# Pairing a minibinder with a strand of ribosomal protein S8

A phenylalanine sits just ahead of a run of acidic residues on a strand of ribosomal protein S8 from Candidatus Nanohaloarchaea. That strand and a neighbouring helix formed the site for an 87-residue minibinder. The structures and binding effects described here, however plausible, were only predicted, never measured.

Target sequence: MTNDTTASALNAIDNALKAGKQEAHLSPTSTTVRDTLLKLQEHTYIKVFEEVEDGRGDQFRVHLEDASINRIKPVKPNFFVGSDEYQKWEKRHLPARGFGDLIVTTPQGIMTHEEAREQNLGGRLLGYVY

Starting binder: MSIELPNPSVSVSVRDIKEDGEVKRRIVKVTIKEGNRTIRIYQLGEGVSKEAIREQMREMRRLLSKLKSLKPEDVEAILRLLRKALQ

Predicted structure:
Amino acid sequence: MTNDTTASALNAIDNALKAGKQEAHLSPTSTTVRDTLLKLQEHTYIKVFEEVEDGRGDQFRVHLEDASINRIKPVKPNFFVGSDEYQKWEKRHLPARGFGDLIVTTPQGIMTHEEAREQNLGGRLLGYVY
Amino acid sequence: MSIELPNPSVSVSVRDIKEDGEVKRRIVKVTIKEGNRTIRIYQLGEGVSKEAIREQMREMRRLLSKLKSLKPEDVEAILRLLRKALQ
Repeated sequence: MTNDTTASALNAIDNALKAGKQEAHLSPTSTTVRDTLLKLQEHTYIKVFEEVEDGRGDQFRVHLEDASINRIKPVKPNFFVGSDEYQKWEKRHLPARGFGDLIVTTPQGIMTHEEAREQNLGGRLLGYVY
Repeated sequence: MSIELPNPSVSVSVRDIKEDGEVKRRIVKVTIKEGNRTIRIYQLGEGVSKEAIREQMREMRRLLSKLKSLKPEDVEAILRLLRKALQ
């Protein structure tokens, strides 16, 4: 439960957005969280984030004032989704076809479901953002 | 060694995000190291040229080379300046 760093990070972002905060502070750090943040940035959901690593209180700081996120949530458990099964999860979590992204961890890294589908990759569903 | 210490090191890397073979966006990663502390700033840079990024990095290196040490408040000030400079 408390060991799911990625789920905690996604919830922390969503909670900070709902509270109108300028930043979300995510700790502890992990490679999965960093790669998820990078994917969010690549798809323009967030503009800036920082990682502070001092060997003690490592954290990410996500700038929210210029973010473009309506909702971001983890999906638990992290179901495996075959490359031909993304549509049902898209319908379940995203508000409209072609709107928003599922976040999936694949053998080739963190991807959106559209990127994974295009590469014919299945993966484990981490969460969704829109 | 008589070299004046602890100037933070700064490095920059840029990753292009392409669509249809064209660069649409850049992610600029700025890494600042001093002692056992590392700060990484990841900024989305739509329309920001590599030359502008390079110039901002030269200026930041110059400012950091004048600091005797990096205090927590200095780190926050640097982060604020970088967010502003790269937007």

In the starting model, the binder's fourth strand paired its backbone with target K47, F49, E51 and E53, while its second and third strands met target Q41 and E42 on the helix. All substitutions were in the binder, and each variant was compared with the working design, the best one up to that point.

## The central aromatic and the binder's first helix

With Y42->F + K50->E, the binder was expected to bind about as tightly. Like the tyrosine, F42 rested against target L38 and F49 and hydrogen-bonded through its backbone to Q41 and F49, suggesting that the hydroxyl added little. Position 50, in the binder's first helix, had no lasting target contact either way. The starting design was retained.

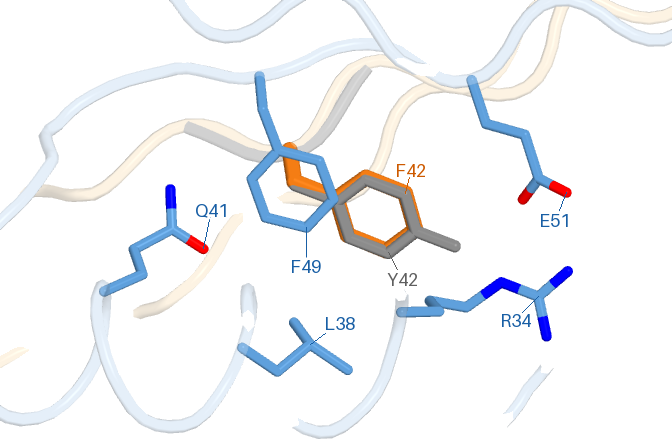
Y42->F near target L38, Q41 and F49, with the old side chain gray, the new one orange and the target's residues blue. Dashes in these pictures mark polar contacts in a single prediction; a bond that most other predictions lack is treated as absent in the text.

Should the binder carry Y42->R + R83->M, its affinity was predicted to fall. R42 formed a salt bridge with target E51, but gave up the packing against L38 and brought its positive charge near R34. Binder R40 lost its own bridge to E51. In the second helix, M83 merely grazed target V48, where arginine had paired with E23 and E50. Either substitution could have been responsible.

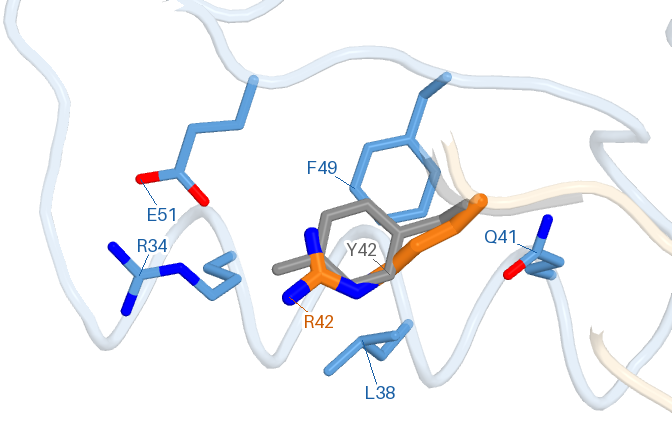
Y42->R among target R34, L38, F49 and E51.

For binding to the target, S49->D + M57->E was predicted to be beneficial, and the pair entered the working design. Neither position, one in a loop and one in the first helix, held a steady target contact before or after, so the contacts did not explain the gain.

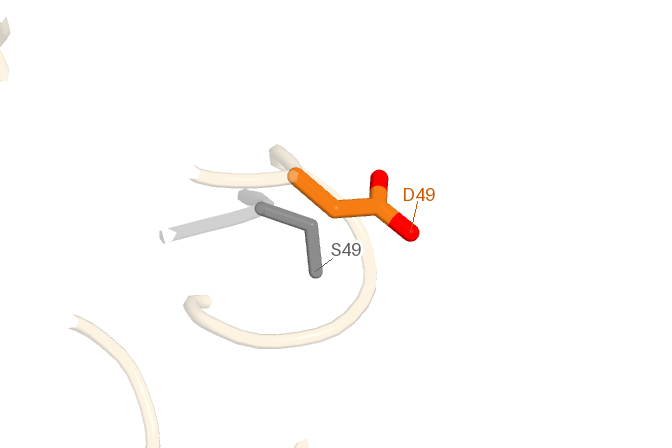
S49->D, with no target residue close enough to be drawn.

## The paired strand and the target's helix

Following R15->V + Y42->A, predicted binding was reduced. Valine on the second strand could not replace the salt bridge from R15 to target E42. A42 only brushed target Q41 and K47, leaving L38 and F49 without their aromatic partner. Losing that hydrophobic packing was a plausible cause, though it was not isolated.

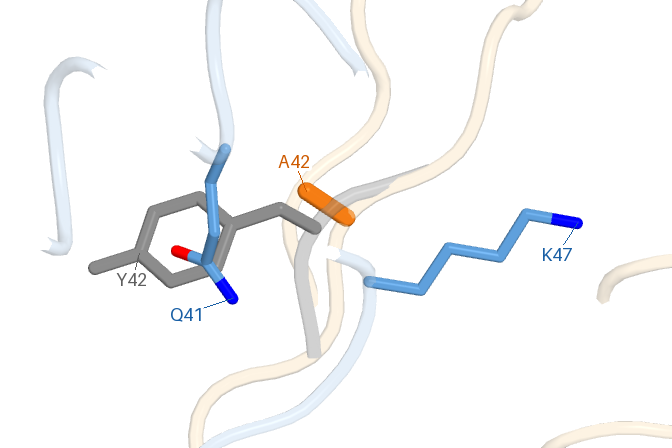
Y42->A near target Q41 and K47, with the old binder laid onto the new pose.

With I17->H + R40->K + Q43->F, the binder was expected to bind less tightly. H17, on the second strand, lost the isoleucine's packing against target E42. K40 kept the backbone pairing with target E51 and the salt bridge to E53, but not the bridge to E51; arginine's broader charged group may serve both carboxylates better. F43 lay against target V48, as glutamine had.

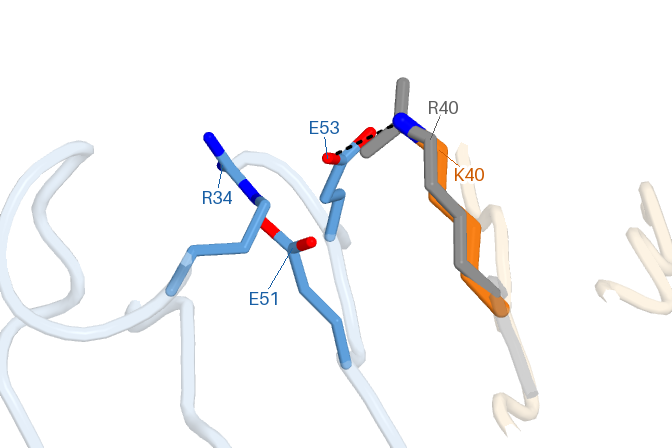
R40->K with target R34, E51 and E53.

Should the binder carry R37->P + Y42->A + L44->G, its affinity was predicted to drop sharply. The complex could not be modelled with confidence, so no new contacts could be read. Previously, R37 had leaned on target D54, Y42 on L38 and F49, and L44 on Q41, T44 and K47. The variant shed all these side chains, and proline and glycine also tend to destabilize strands.

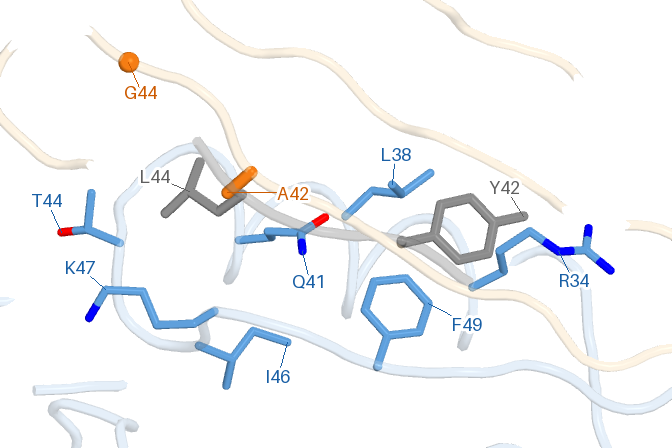
Y42->A and L44->G near target L38, Q41, T44, K47 and F49, with the variant laid onto the earlier design's pose.

For binding to the target, I17->K + I27->Q + E46->H was computed to be harmful. K17 formed a salt bridge with target E42 while binder R15 lost its own. On the third strand, Q27 hydrogen-bonded to target Q41, replacing the isoleucine's packing against Q41 and E42. Loop residue 46 lost a faint touch on target T44. Covering the carbon portions of these helix side chains may have been worth more than the new polar bonds.

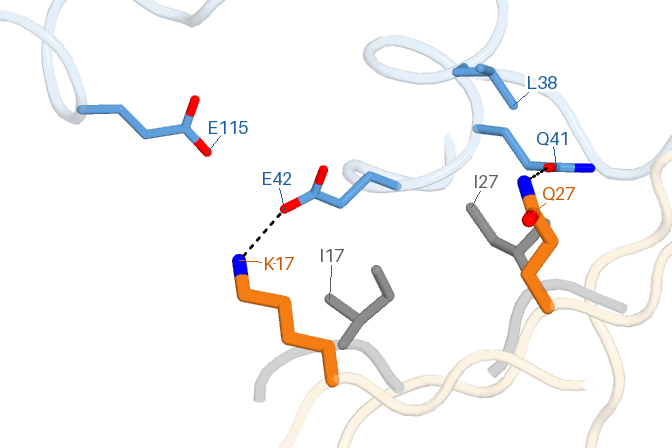
I27->Q and I17->K near target L38, Q41 and E42.

## Loops and flanking positions

Following R15->L + N36->D + E57->L, modelled binding was reduced. L15 lost contact with target E42. Loop residue 36 still skimmed target E53 and D54, now with a like charge, and position 57 stayed clear of the target but gave up the glutamate adopted earlier. No single cause could be assigned.

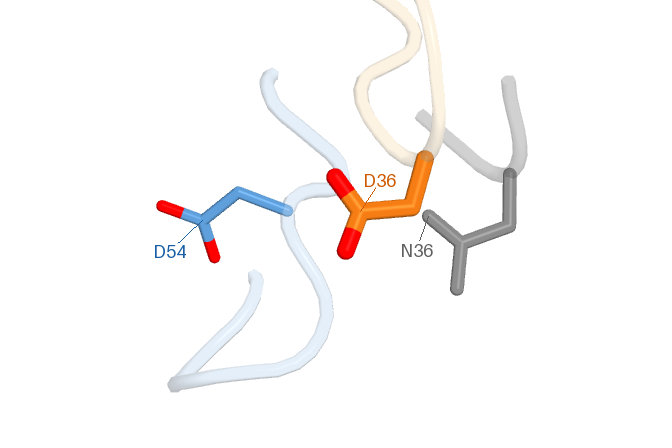
N36->D beside target D54.

With L67->I, the binder was expected to bind more tightly, and the substitution was carried forward. Neither side chain at this loop position engaged the target consistently, so any effect was presumably indirect.

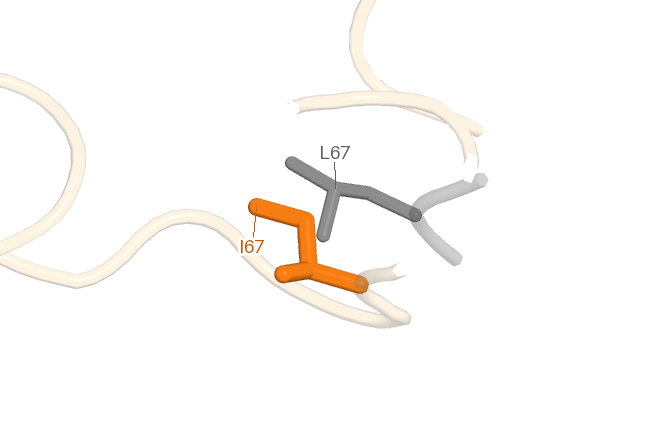
L67->I, with no target residue near enough to be shown.

## Along the fourth strand and around target E42

Should the binder carry R37->D + I41->R + Q43->N, its affinity was predicted to fall steeply. No reliable docked arrangement emerged. The original residues had rested on target D54, E50 and V48, respectively. Aspartate might have repelled D54, while arginine and the shorter asparagine might have spoiled the packing along the strand.

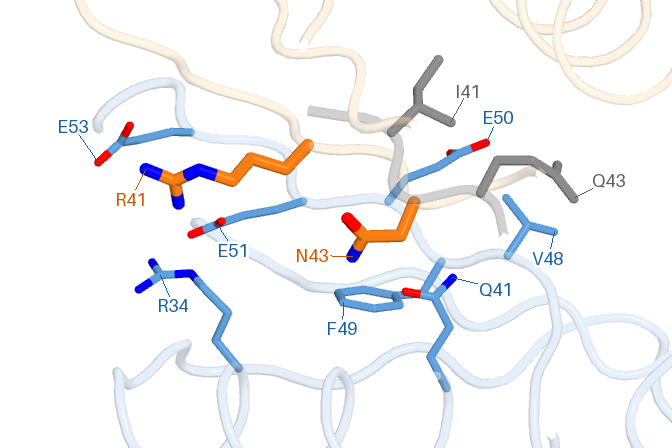
Q43->N and I41->R near target V48, F49 and E50, with the variant laid onto the earlier design's pose.

For binding to the target, R15->M + N36->D + Q43->V was predicted to be largely inconsequential, and was not adopted. M15 gave up the bridge to target E42 and only grazed L38. D36 stayed at the fringe of target E53 and D54, and V43 kept the contact with V48. Elsewhere, binder I27 reached target L38 and binder R83 paired with target D66, so gains and losses may have cancelled.

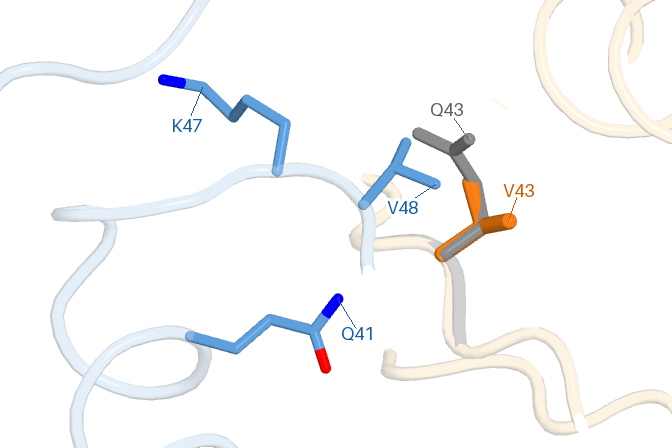
Q43->V with target Q41, K47 and V48.

Following R15->Q + R25->K, predicted binding was essentially unaltered, and the working design stood. Q15 lost the bridge to target E42. On the third strand, K25 preserved the hydrogen bond to the E42 backbone and hydrogen-bonded to target T44, against which arginine had packed. Lysine appeared to be an adequate stand-in.

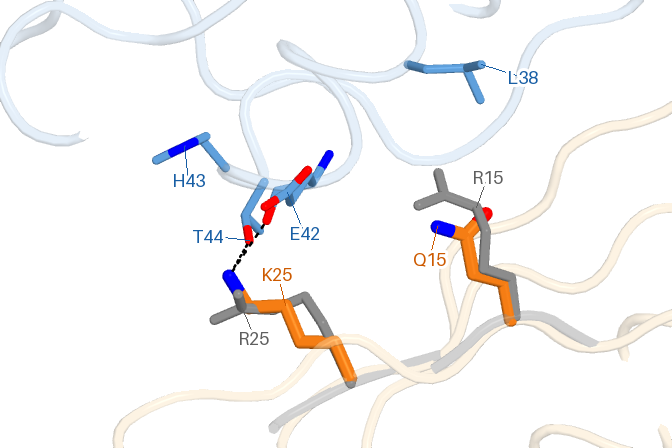
R25->K and R15->Q near target L38, E42 and T44.

With R15->Y, the binder was expected to bind about as tightly, and arginine was kept. Y15 had no persistent target contact, so this variant isolated the loss of the bridge to target E42. Exposed salt bridges often add little because water competes for both charges. The earlier declines with V15 and L15 therefore probably owed more to the accompanying substitutions.

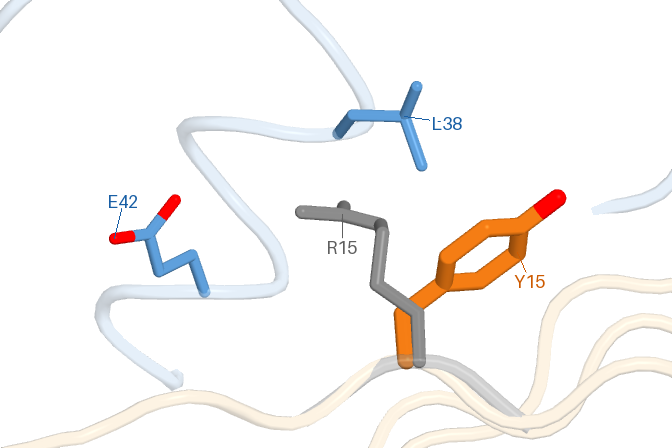
R15->Y near target L38 and E42.

Should the binder carry R37->N, its affinity was predicted to hold roughly steady. Asparagine lay against target D54 as arginine had, suggesting that this end of the strand needed no positive charge. The substitution was not taken up.

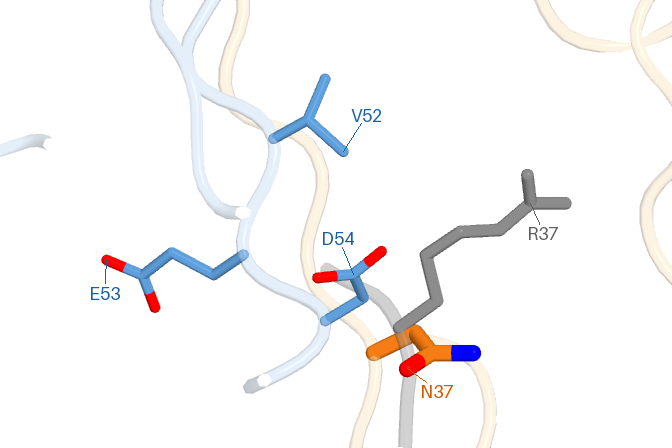
R37->N beside target V52, E53 and D54.

## The strand pairing and the binder's second helix

For binding to the target, T38->N + L79->H + R83->H was predicted to be beneficial, and all three joined the working design. N38 kept the backbone pairing with target E53. In the second helix, L79 had only skirted target V48, E50 and H63, whereas H79 packed against E50 and hydrogen-bonded to it, while binder I41 lost that partner. H83 lost the arginine's faint contact with target H63. A polar neighbour may have suited E50, but credit could not be divided.

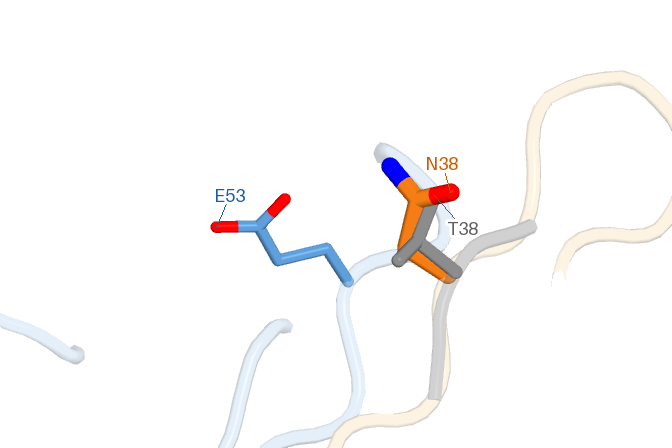
T38->N beside target E53.

Following L44->G, predicted binding was greatly reduced. Glycine still paired its backbone with target K47, but the leucine's packing against Q41, T44 and K47 vanished. Backbone bonding alone seemed insufficient where the target's helix gives way to its strand, and glycine's flexibility may have added to the cost.

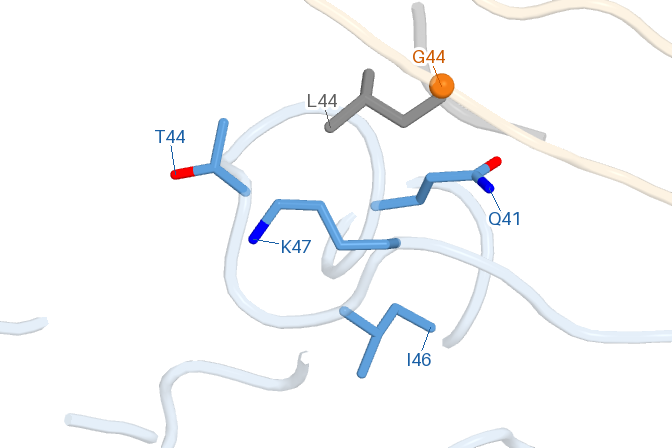
L44->G among target Q41, T44, I46 and K47.

With Q43->V, the binder was expected to bind more tightly, and valine entered the working design. Both residues touched target V48, but valine is hydrophobic and favors strands, which probably suited this spot. Binder I27, I41 and E46 gained packing on target E42, E50 and K47, respectively, while binder H79 lost its hold on E50. Valine's earlier neutral showing had come with other substitutions and a different working design.

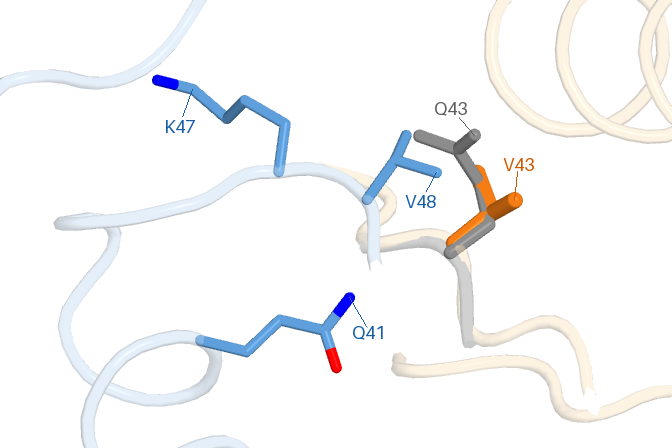
Q43->V next to target Q41, K47 and V48.

Should the binder carry N38->T + H79->L, its affinity was predicted to fall sharply. In the working design, N38 had by then added a side-chain hydrogen bond to target E53; threonine kept only the backbone pairing. L79 brushed target V48, E50 and H63, where H79 no longer had a steady contact. Packing of binder E46 on target K47 and binder E59 on target V48 also disappeared, suggesting a wider shift in fit.

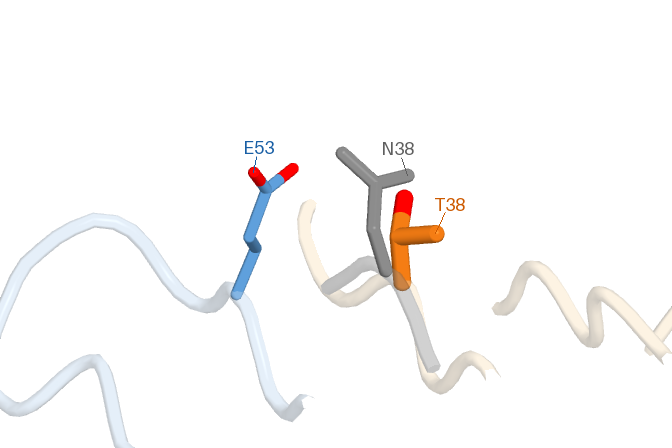
N38->T beside target E53.

For binding to the target, I3->M + N38->T + Y42->F was computed to be harmful. Position 3, on the first strand, stayed away from the target, and F42 reproduced the tyrosine's contacts. T38 again lacked the side-chain bond to target E53, and the E46 and E59 packing again disappeared, although binder H79 regained target E50. With F42 tolerated earlier, losing N38 was the likeliest cause, though never tested alone.

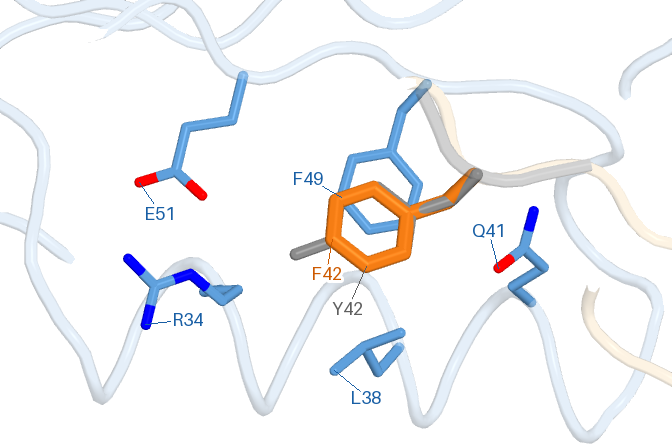
Y42->F with target L38, Q41, F49 and E51.

## What the target wants from a binder

The best design carried T38->N + Q43->V + S49->D + M57->E + L67->I + L79->H + R83->H. Its interface was modelled confidently, and its predicted binding was far better than that of the starting binder.

Final binder: MSIELPNPSVSVSVRDIKEDGEVKRRIVKVTIKEGNRNIRIYVLGEGVDKEAIREQEREMRRLLSKIKSLKPEDVEAIHRLLHKALQ

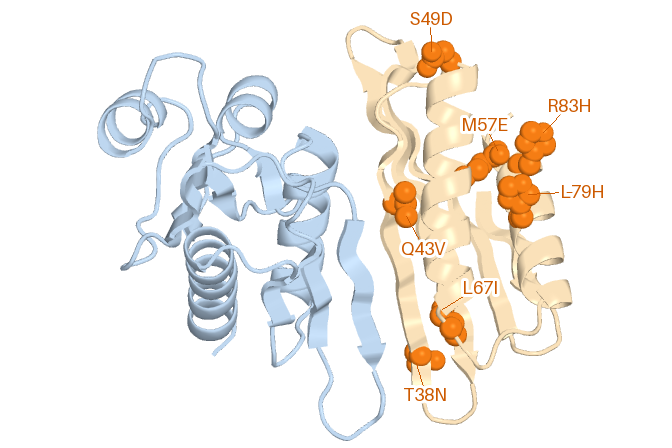
The whole final complex, with the target pale blue, the binder pale orange and the side chains that differ from the start as orange spheres.

The predictions favored a binder strand paired with the target's backbone from K47 to E53. The clearest requirements were a substantial hydrophobic side chain, here leucine, at binder position 44 against target Q41, T44 and K47, and valine at 43 against V48. Combined variants also pointed to an aromatic at 42 over target L38 and F49, arginine at 40 for E51 and E53, asparagine at 38 for E53, and isoleucines at 17 and 27 against the helix. Binder position 15 was permissive, and 37 accepted asparagine.

The predictions argued most firmly against glycine at 44 and, more tentatively, against removing the ring at 42 or trading packing for polar bonds. Although this site is acidic, they favored close packing along a paired strand over simply adding salt bridges.